The target is the Impact N-terminal domain-containing protein from Mycoplasmopsis bovis.

Target sequence: MYVARCEYEIKKSRFIGYVFDILSKEEVKTYEQMLRKEHKKSTHICHAYSFYNNQSHNSGFNDDGEPSGTAGRPIARAIQLKSVENIAVFVVRYYGGIKLGGGGLIRAYNKCANLVIDEYINIKRG

Starting minibinder sequence: MSPEERRARRMRRRLERARRRVLEALDSDAPAPELLRAMDELSRAFNEYRRAVREYRRAERAARQ

Co-folded model of the target and the binder:
């Protein structure tokens, strides 16, 4: 199950961040399916992940229909900026009717990811 | 200092510069292409640093044998 969760709202769009501990790509897919079932009405469920398996590093991201580079990549960069590993970060978006533009989307996804990763770090540190 | 250690230190500095550029672009209302370029550089710098550290650690292990 998720370790951390947050909500972030801007221009009537609602972003919900989740951090999961992972050690495999299969876990990423499992958590994606879980979130799709919980958030059937969401507009996008984007993610990025980074983990080590057998001393090999694996990472990736998905924009889930957002414009290329505006969602998954900003989430992946938040993971790198916070220097955390063995996590998947999902950001669920409910479109609120006001467009954010490319720069706005990049900032919103990065911000939501940073907020939920900060909560994850606080939880892990006790 | 070994060549591998020197390279790892150089790549760490590149990574720190890349991190600063992303944070500055986020703070400055930079347009999307500028943000993406900064984020791409962060990704490249991070990968190069990880590789440089791996090569340094490999060279250290070989030197102890």
């Amino acid at each position: 199950m998720y370790v951390a969760r947050c909500e972030y709202e801007i221009k009537k769009s609602r972003f919900i961040g989740y951090v999961f501990d992972i050690l495999s790509k299969e876990e990423v897919k499992t958590y994606e399916q879980m979130l799709r079932k919980e958030h059937k009405k969401s507009t996008h469920i984007c993610h990025a992940y980074s983990f080590y398996n057998n001393q090999s590093h694996n990472s990736g991201f998905n924009d889930d229909g957002e414009p290329s580079g505006t969602a998954g990549r900003p989430i992946a960069r938040a993971i790198q900026l916070k220097s955390v590993e063995n996590i998947a970060v999902f950001v669920v978006r409910y479109y609120g009717g006001i467009k954010l533009g490319g720069g706005g989307l990049i900032r919103a996804y990065n911000k939501c990811a940073n907020l939920v990763i900060d909560e994850y770090i606080n939880i892990k540190r006790g | 200092m070994s060549p591998e250690e020197r390279r790892a230190r150089r790549m760490r500095r590149r990574l720190e510069r890349a991190r600063r550029r992303v944070l500055e672009a986020l703070d400055s209302d930079a347009p999307a292409p500028e943000l993406l370029r900064a984020m791409d550089e962060l990704s490249r710098a991070f990968n190069e640093y990880r590789r440089a550290v791996r090569e340094y650690r490999r060279a250290e292990r070989a030197a102890r044998q």

Every structure and shift in binding described here is a computer prediction rather than a measurement.

The first mutant, F46L/R50Y, alters the binder's second helix, where Phe46 rests against target Gln80 and Arg50 both touches and hydrogen-bonds to target His57. This mutant is predicted to be less able to bind than the starting design, which is kept. Leu46 and Tyr50 reach the same partners, but the hydrogen bond to His57 is gone. That loss may be the cause, although the two changes cannot be judged separately.

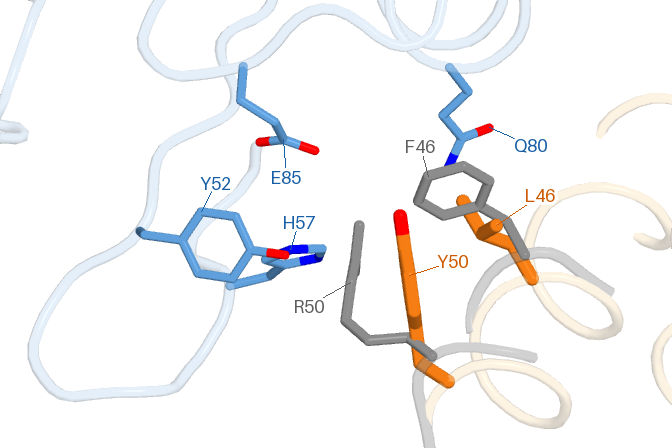
F46L/R50Y near target Tyr52, His57, Gln80 and Glu85, with old side chains in gray, new ones in orange and target residues in blue. Throughout, dashed lines are the polar contacts of just the one model drawn; the text goes by what most predictions agree on, which may be fewer bonds.

L35I changes a second-helix leucine that lies against target Ile106 and Arg107. The binder bearing it is expected to stick better than the starting design, and it becomes the best design so far. Ile35 touches only Ile106, while the backbone of binder Ser28 gains a hydrogen bond to target Arg107. Moving the side chain's branch closer to the helix may leave the arginine more room to meet the binder's loop.

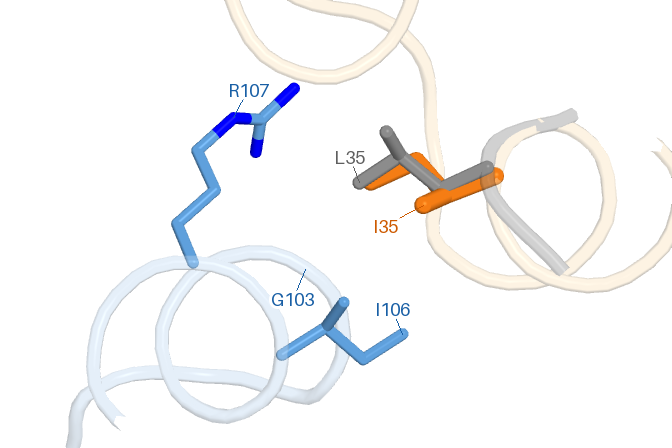
L35I beside target Gly103, Ile106 and Arg107.

In the first helix, A25Y replaces an alanine whose backbone hydrogen-bonds to target Arg107. The predicted consequence is roughly preserved binding, so Ala25 stays. Tyr25 makes the same backbone bond and its ring finds no partner, which probably explains why the extra bulk matters little.

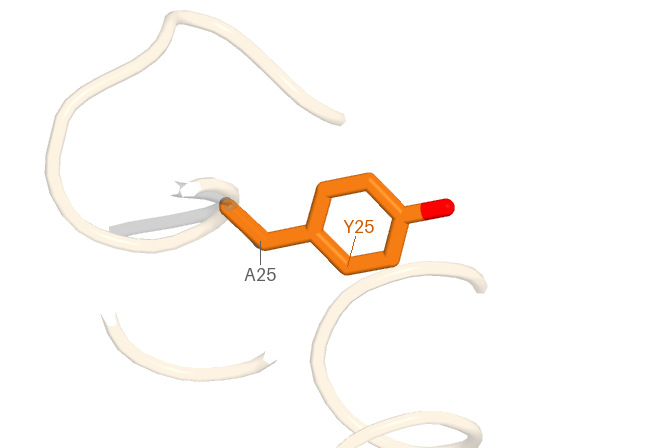
A25Y, with no target residue close enough to be drawn.

F46R puts a positive charge in place of the binder ring that leans on target Gln80. Introduced into the best design so far, it leaves computed binding about the same and is not kept. Arg46 still lies against Gln80, and binder Leu42 gains contact with that residue too. Arginine's long stem may be an adequate substitute for the ring's surface.

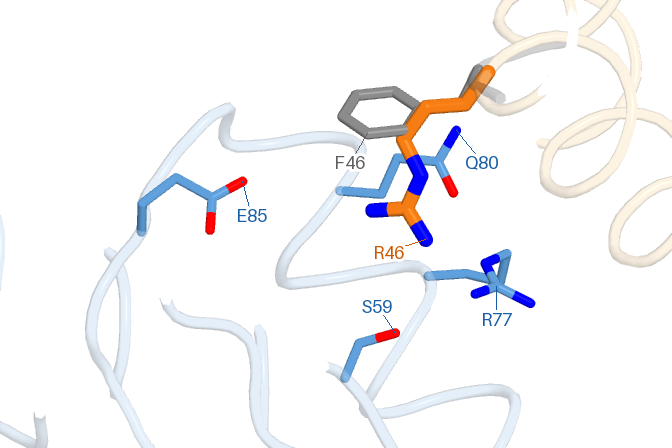
F46R among target Ser59, Arg77, Gln80 and Glu85.

R19Y/L36V changes both helices. Binder Arg19 sits against target Leu81, while binder Leu36 reaches target Gly69, Arg73 and Ile106. Carrying both changes, the binder is predicted to attach far less firmly, and they are dropped. Tyr19 still meets Leu81, but the shorter Val36 retains only Arg73. Reduced packing and valine's poor fit to helices could both contribute, though the tyrosine may share the blame.

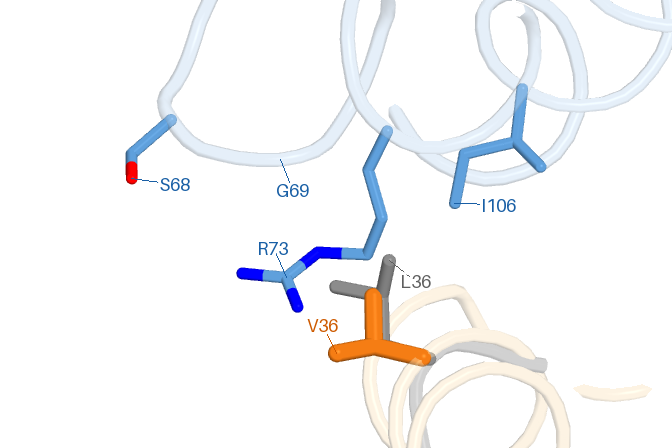
The L36V change with target Ser68, Gly69, Arg73 and Ile106.

S43A/F46Y alters neighboring turns of the second helix, where Ser43 only grazes target Arg77 and Gln80, and Phe46 contacts that same glutamine. The mutant is modelled as far better able to bind, so both changes join L35I in the best design so far. Ala43 settles against Arg77, and Tyr46 keeps the Gln80 contact while adding a hydrogen bond to target Glu85. Binder Val22 and Leu23 also close in on target Leu81. Alanine's preference for helices and tyrosine's hydroxyl are both plausible benefits, but neither is tested alone.

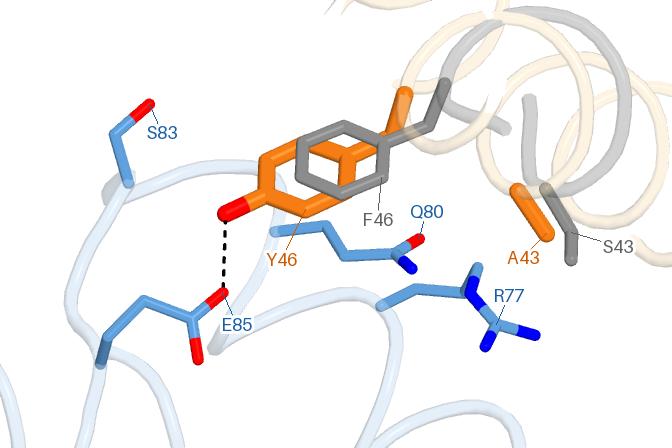
S43A/F46Y facing target Arg77, Gln80, Ser83 and Glu85.

P31S replaces a proline in the binder's loop that has no lasting contact with the target. The resulting binder is expected to stick about as well as the best design so far, and Pro31 is retained. Serine finds no steady partner either. The backbone bond from binder Ala25 to target Arg107 disappears, apparently at little cost.

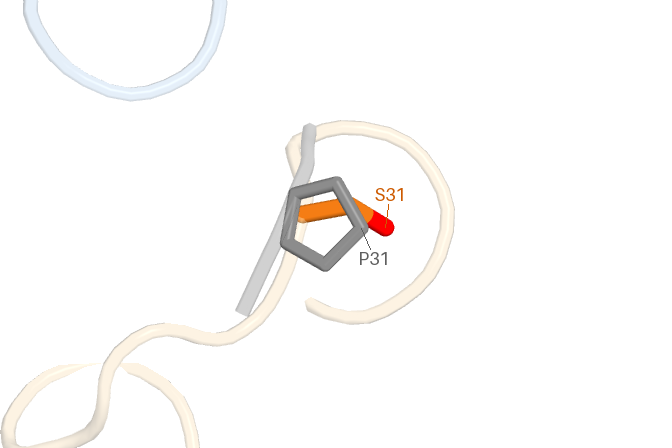
P31S, with no target residue near enough to appear.

M39F concerns a second-helix methionine nestled among target Pro74, Arg77, Ile106 and Asn110. The computed result is essentially unchanged binding, so Met39 remains. Phe39 trades Asn110 for target Arg73 and keeps the other partners, while binder Leu26 stops leaning on target Arg107. This site seems to accommodate either a flexible or an aromatic nonpolar side chain.

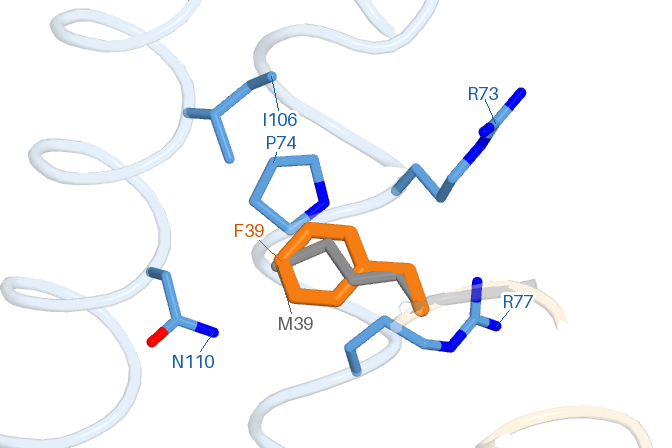
M39F surrounded by target Arg73, Pro74, Arg77, Ile106 and Asn110.

L23A trims a first-helix leucine that presses against target Leu81. Made in the best design so far, the change greatly loosens predicted binding and is discarded. Ala23 has no stable contact, and its binder neighbor Val22 also loses hold of Leu81. New contacts form along the second helix, but they apparently cannot make up for uncovering this hydrophobic target residue.

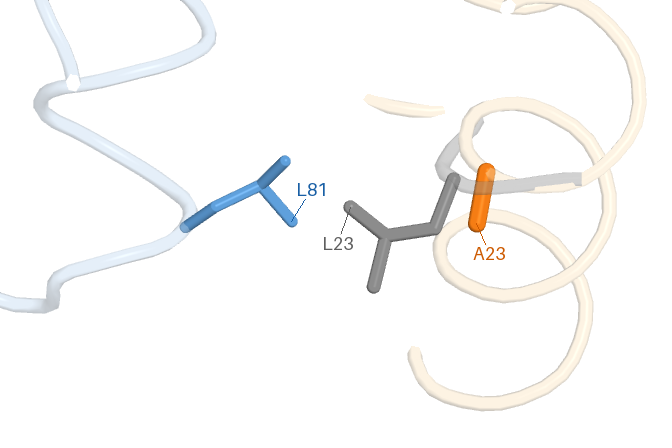
L23A opposite target Leu81.

L23N swaps the same leucine, a partner of target Leu81, for a polar residue of similar size. With it, the binder is expected to attach less firmly, so Leu23 stays. Asn23 only brushes Leu81, and binder Val22 again loses its contact there. Together with the alanine result, this suggests that the position needs both reach and a nonpolar surface.

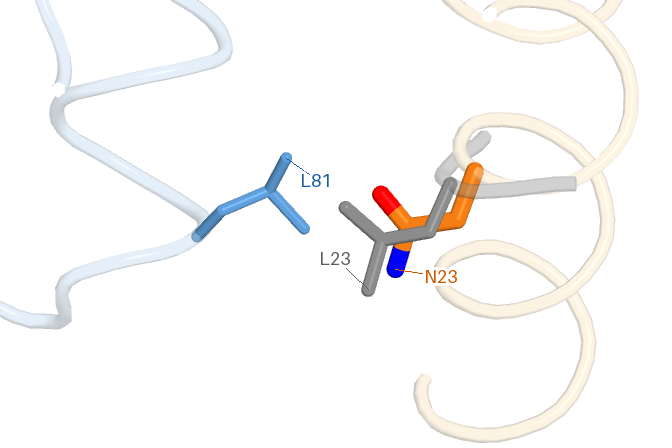
L23N next to target Leu81.

R19K changes a first-helix arginine that now touches target Leu81 and hydrogen-bonds to target Ser83 and the backbone of target Gln80. The mutant is predicted to be better able to bind, and R19K is carried forward with L35I and S43A/F46Y. Lys19 keeps the Leu81 packing and the Ser83 bond, but its backbone partner is now Leu81. The shorter side chain may place its positive charge more comfortably against this edge of the target.

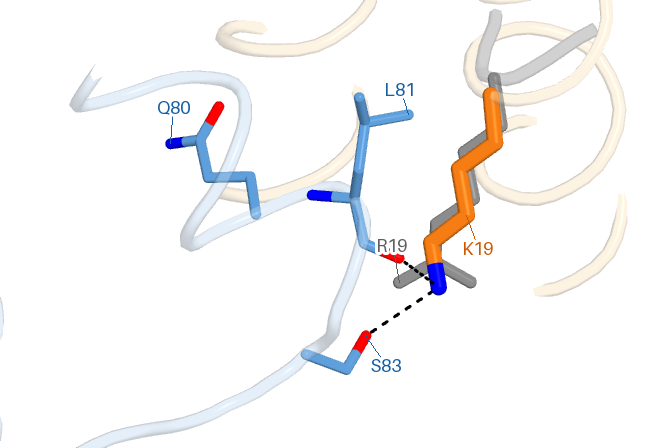
R19K alongside target Gln80, Leu81 and Ser83.

A30L enlarges a binder loop residue whose backbone hydrogen-bonds to target Arg107. The binder bearing it is modelled to stick about as well as the best design so far, and the change is not adopted. Leu30 keeps the bond, and added contacts elsewhere, including binder Leu26 with target Asn110, bring no clear benefit. As at position 25, the backbone seems to do the work.

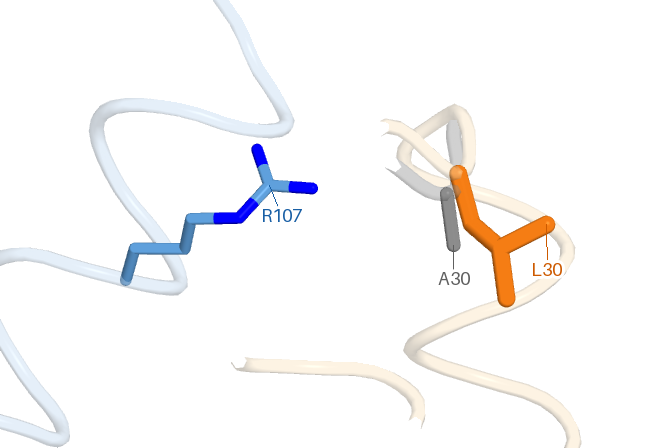
A30L near target Arg107.

L36Y puts an aromatic ring where the binder's leucine currently touches only target Ile106. The expected consequence is similar binding, so Leu36 is kept. Tyr36 spreads across target Gly69, Arg73 and Ile106 and hydrogen-bonds to the Gly69 backbone. These richer contacts do not explain the flat result; perhaps the cost of stripping water from polar groups offsets them.

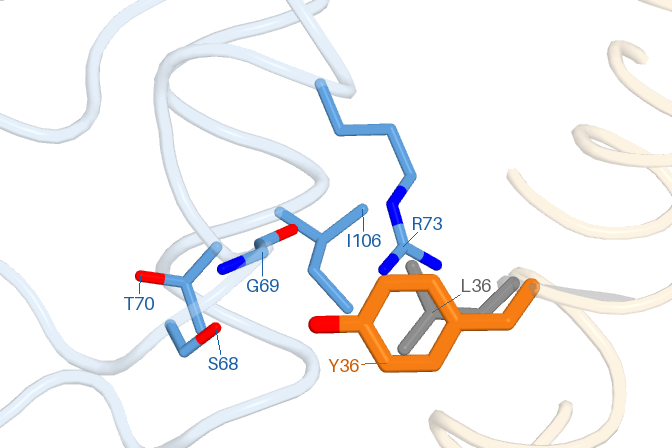
L36Y with target Ser68, Gly69, Thr70, Arg73 and Ile106.

I35Y replaces the binder isoleucine that rests on target Ile106. Built into the best design so far, it is predicted to loosen binding greatly and is rejected. Tyr35 touches target Ile106 and Arg107 and hydrogen-bonds to target Asn110. Meanwhile Arg107 gains a salt bridge with binder Asp29 but loses its packing with binder Leu26 and its bond to the binder's Ser28 backbone. The ring may push the arginine out of a favorable position, which would also fit isoleucine's advantage over leucine here.

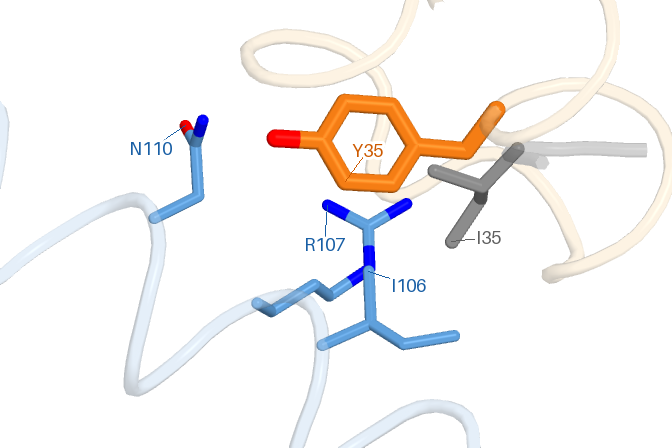
I35Y against target Ile106, Arg107 and Asn110.

M39R/Y46V alters two second-helix residues. Met39 contacts target Pro74, Arg77, Ile106 and Asn110, while Tyr46 lies on target Gln80 and bonds to target Glu85. Carrying the pair, the binder is computed to attach far less firmly, and neither change is kept. It cannot be placed reliably on the target, so its new contacts are unknown. Repulsion from target Arg73 and Arg77 is a plausible cause, as is the loss of the tyrosine's ring and hydroxyl.

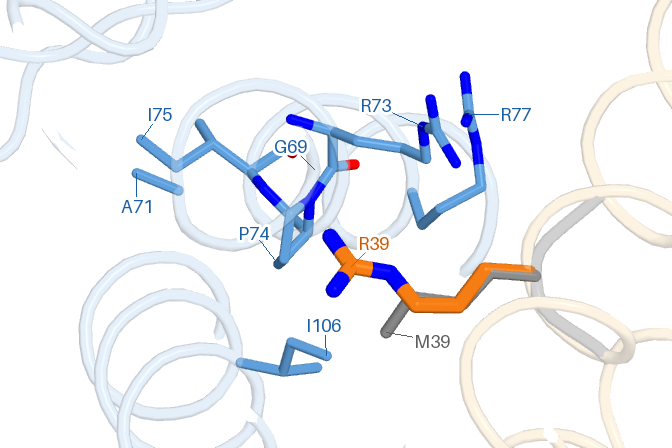
M39R, laid onto the earlier design's pose, near target Arg73, Pro74, Arg77 and Ile106.

L42A shortens a second-helix leucine that spans target Arg77, Gln80 and Leu81. This mutant is predicted to be much less able to bind, so Leu42 remains. Ala42 reaches only Leu81, and binder Val22 slips away from that residue. The leucine probably fills space between the two proteins and supports the nonpolar cluster around Leu81.

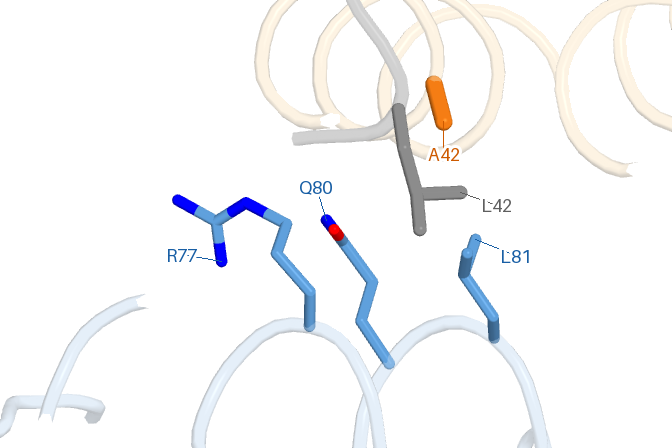
L42A facing target Arg77, Gln80 and Leu81.

K19Y/L26N changes the first helix. Lys19 touches target Leu81 and hydrogen-bonds to its backbone and to target Ser83, while Leu26 holds target Arg107 through packing and a backbone bond. The binder bearing both changes is expected to stick far worse than the best design so far, and they are set aside. Its position on the target is too uncertain to assign contacts. Losing the lysine's amino group, the leucine's nonpolar surface or both could be responsible.

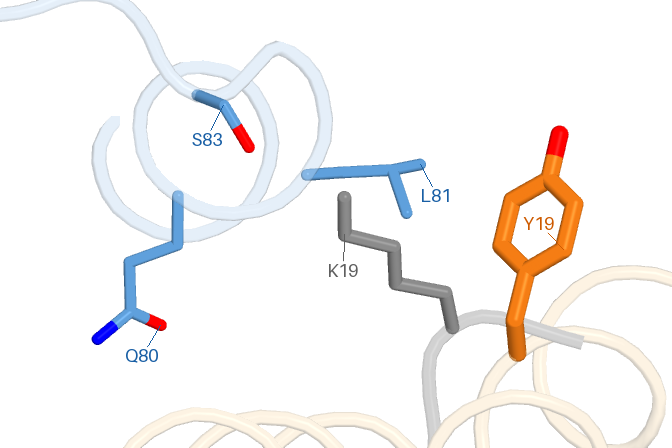
The K19Y change with target Gln80, Leu81 and Ser83.

The best design overall carries R19K/L35I/S43A/F46Y. It is predicted to bind far better than the starting design, and its interface is modelled with confidence.

Final sequence: MSPEERRARRMRRRLERAKRRVLEALDSDAPAPEILRAMDELARAYNEYRRAVREYRRAERAARQ

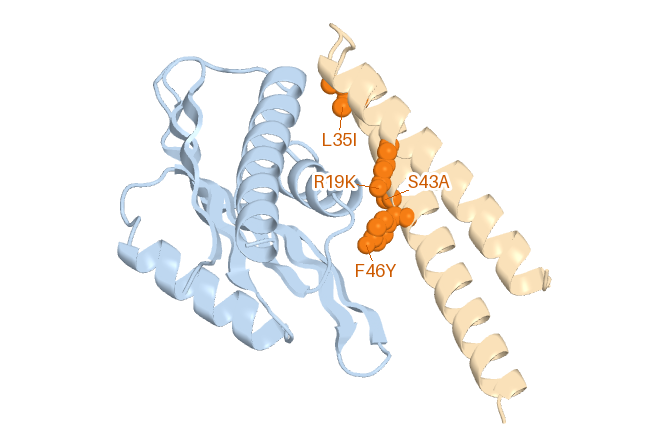
The final complex, with the target in pale blue, the binder in pale orange and side chains that differ from the start as orange spheres.

The predictions favor a binder that surrounds target Leu81 with nonpolar side chains, here Val22, Leu23 and Leu42. Shrinking either leucine to alanine is very costly, and a polar asparagine at position 23 also hurts. Beside this cluster, lysine is preferred to arginine at binder position 19, where it bonds to target Ser83 and the Leu81 backbone. Binder Ala43 and Tyr46 are favored as a pair, setting a small side chain against target Arg77 and a ring against target Gln80, with a hydroxyl that reaches target Glu85.

Around target Ile106, the predictions favor compact isoleucine at binder position 35 and accept leucine or tyrosine at 36 and methionine or phenylalanine at 39. Target Arg107 is held by the backbones of binder Leu26, Ser28 and Ala30, an arrangement best not crowded by a ring at position 35. Binder Asp40 forms a salt bridge with target Arg73, although no mutant tests its value.

Larger side chains at binder positions 25 and 30, or serine at 31, bring no predicted gain. The pairs F46L/R50Y, R19Y/L36V, M39R/Y46V and K19Y/L26N are best avoided, though the share of each single change is unresolved. Extra contacts alone are a poor guide on this target: the favored designs keep Leu81 covered and Arg107 seated against the binder's backbone.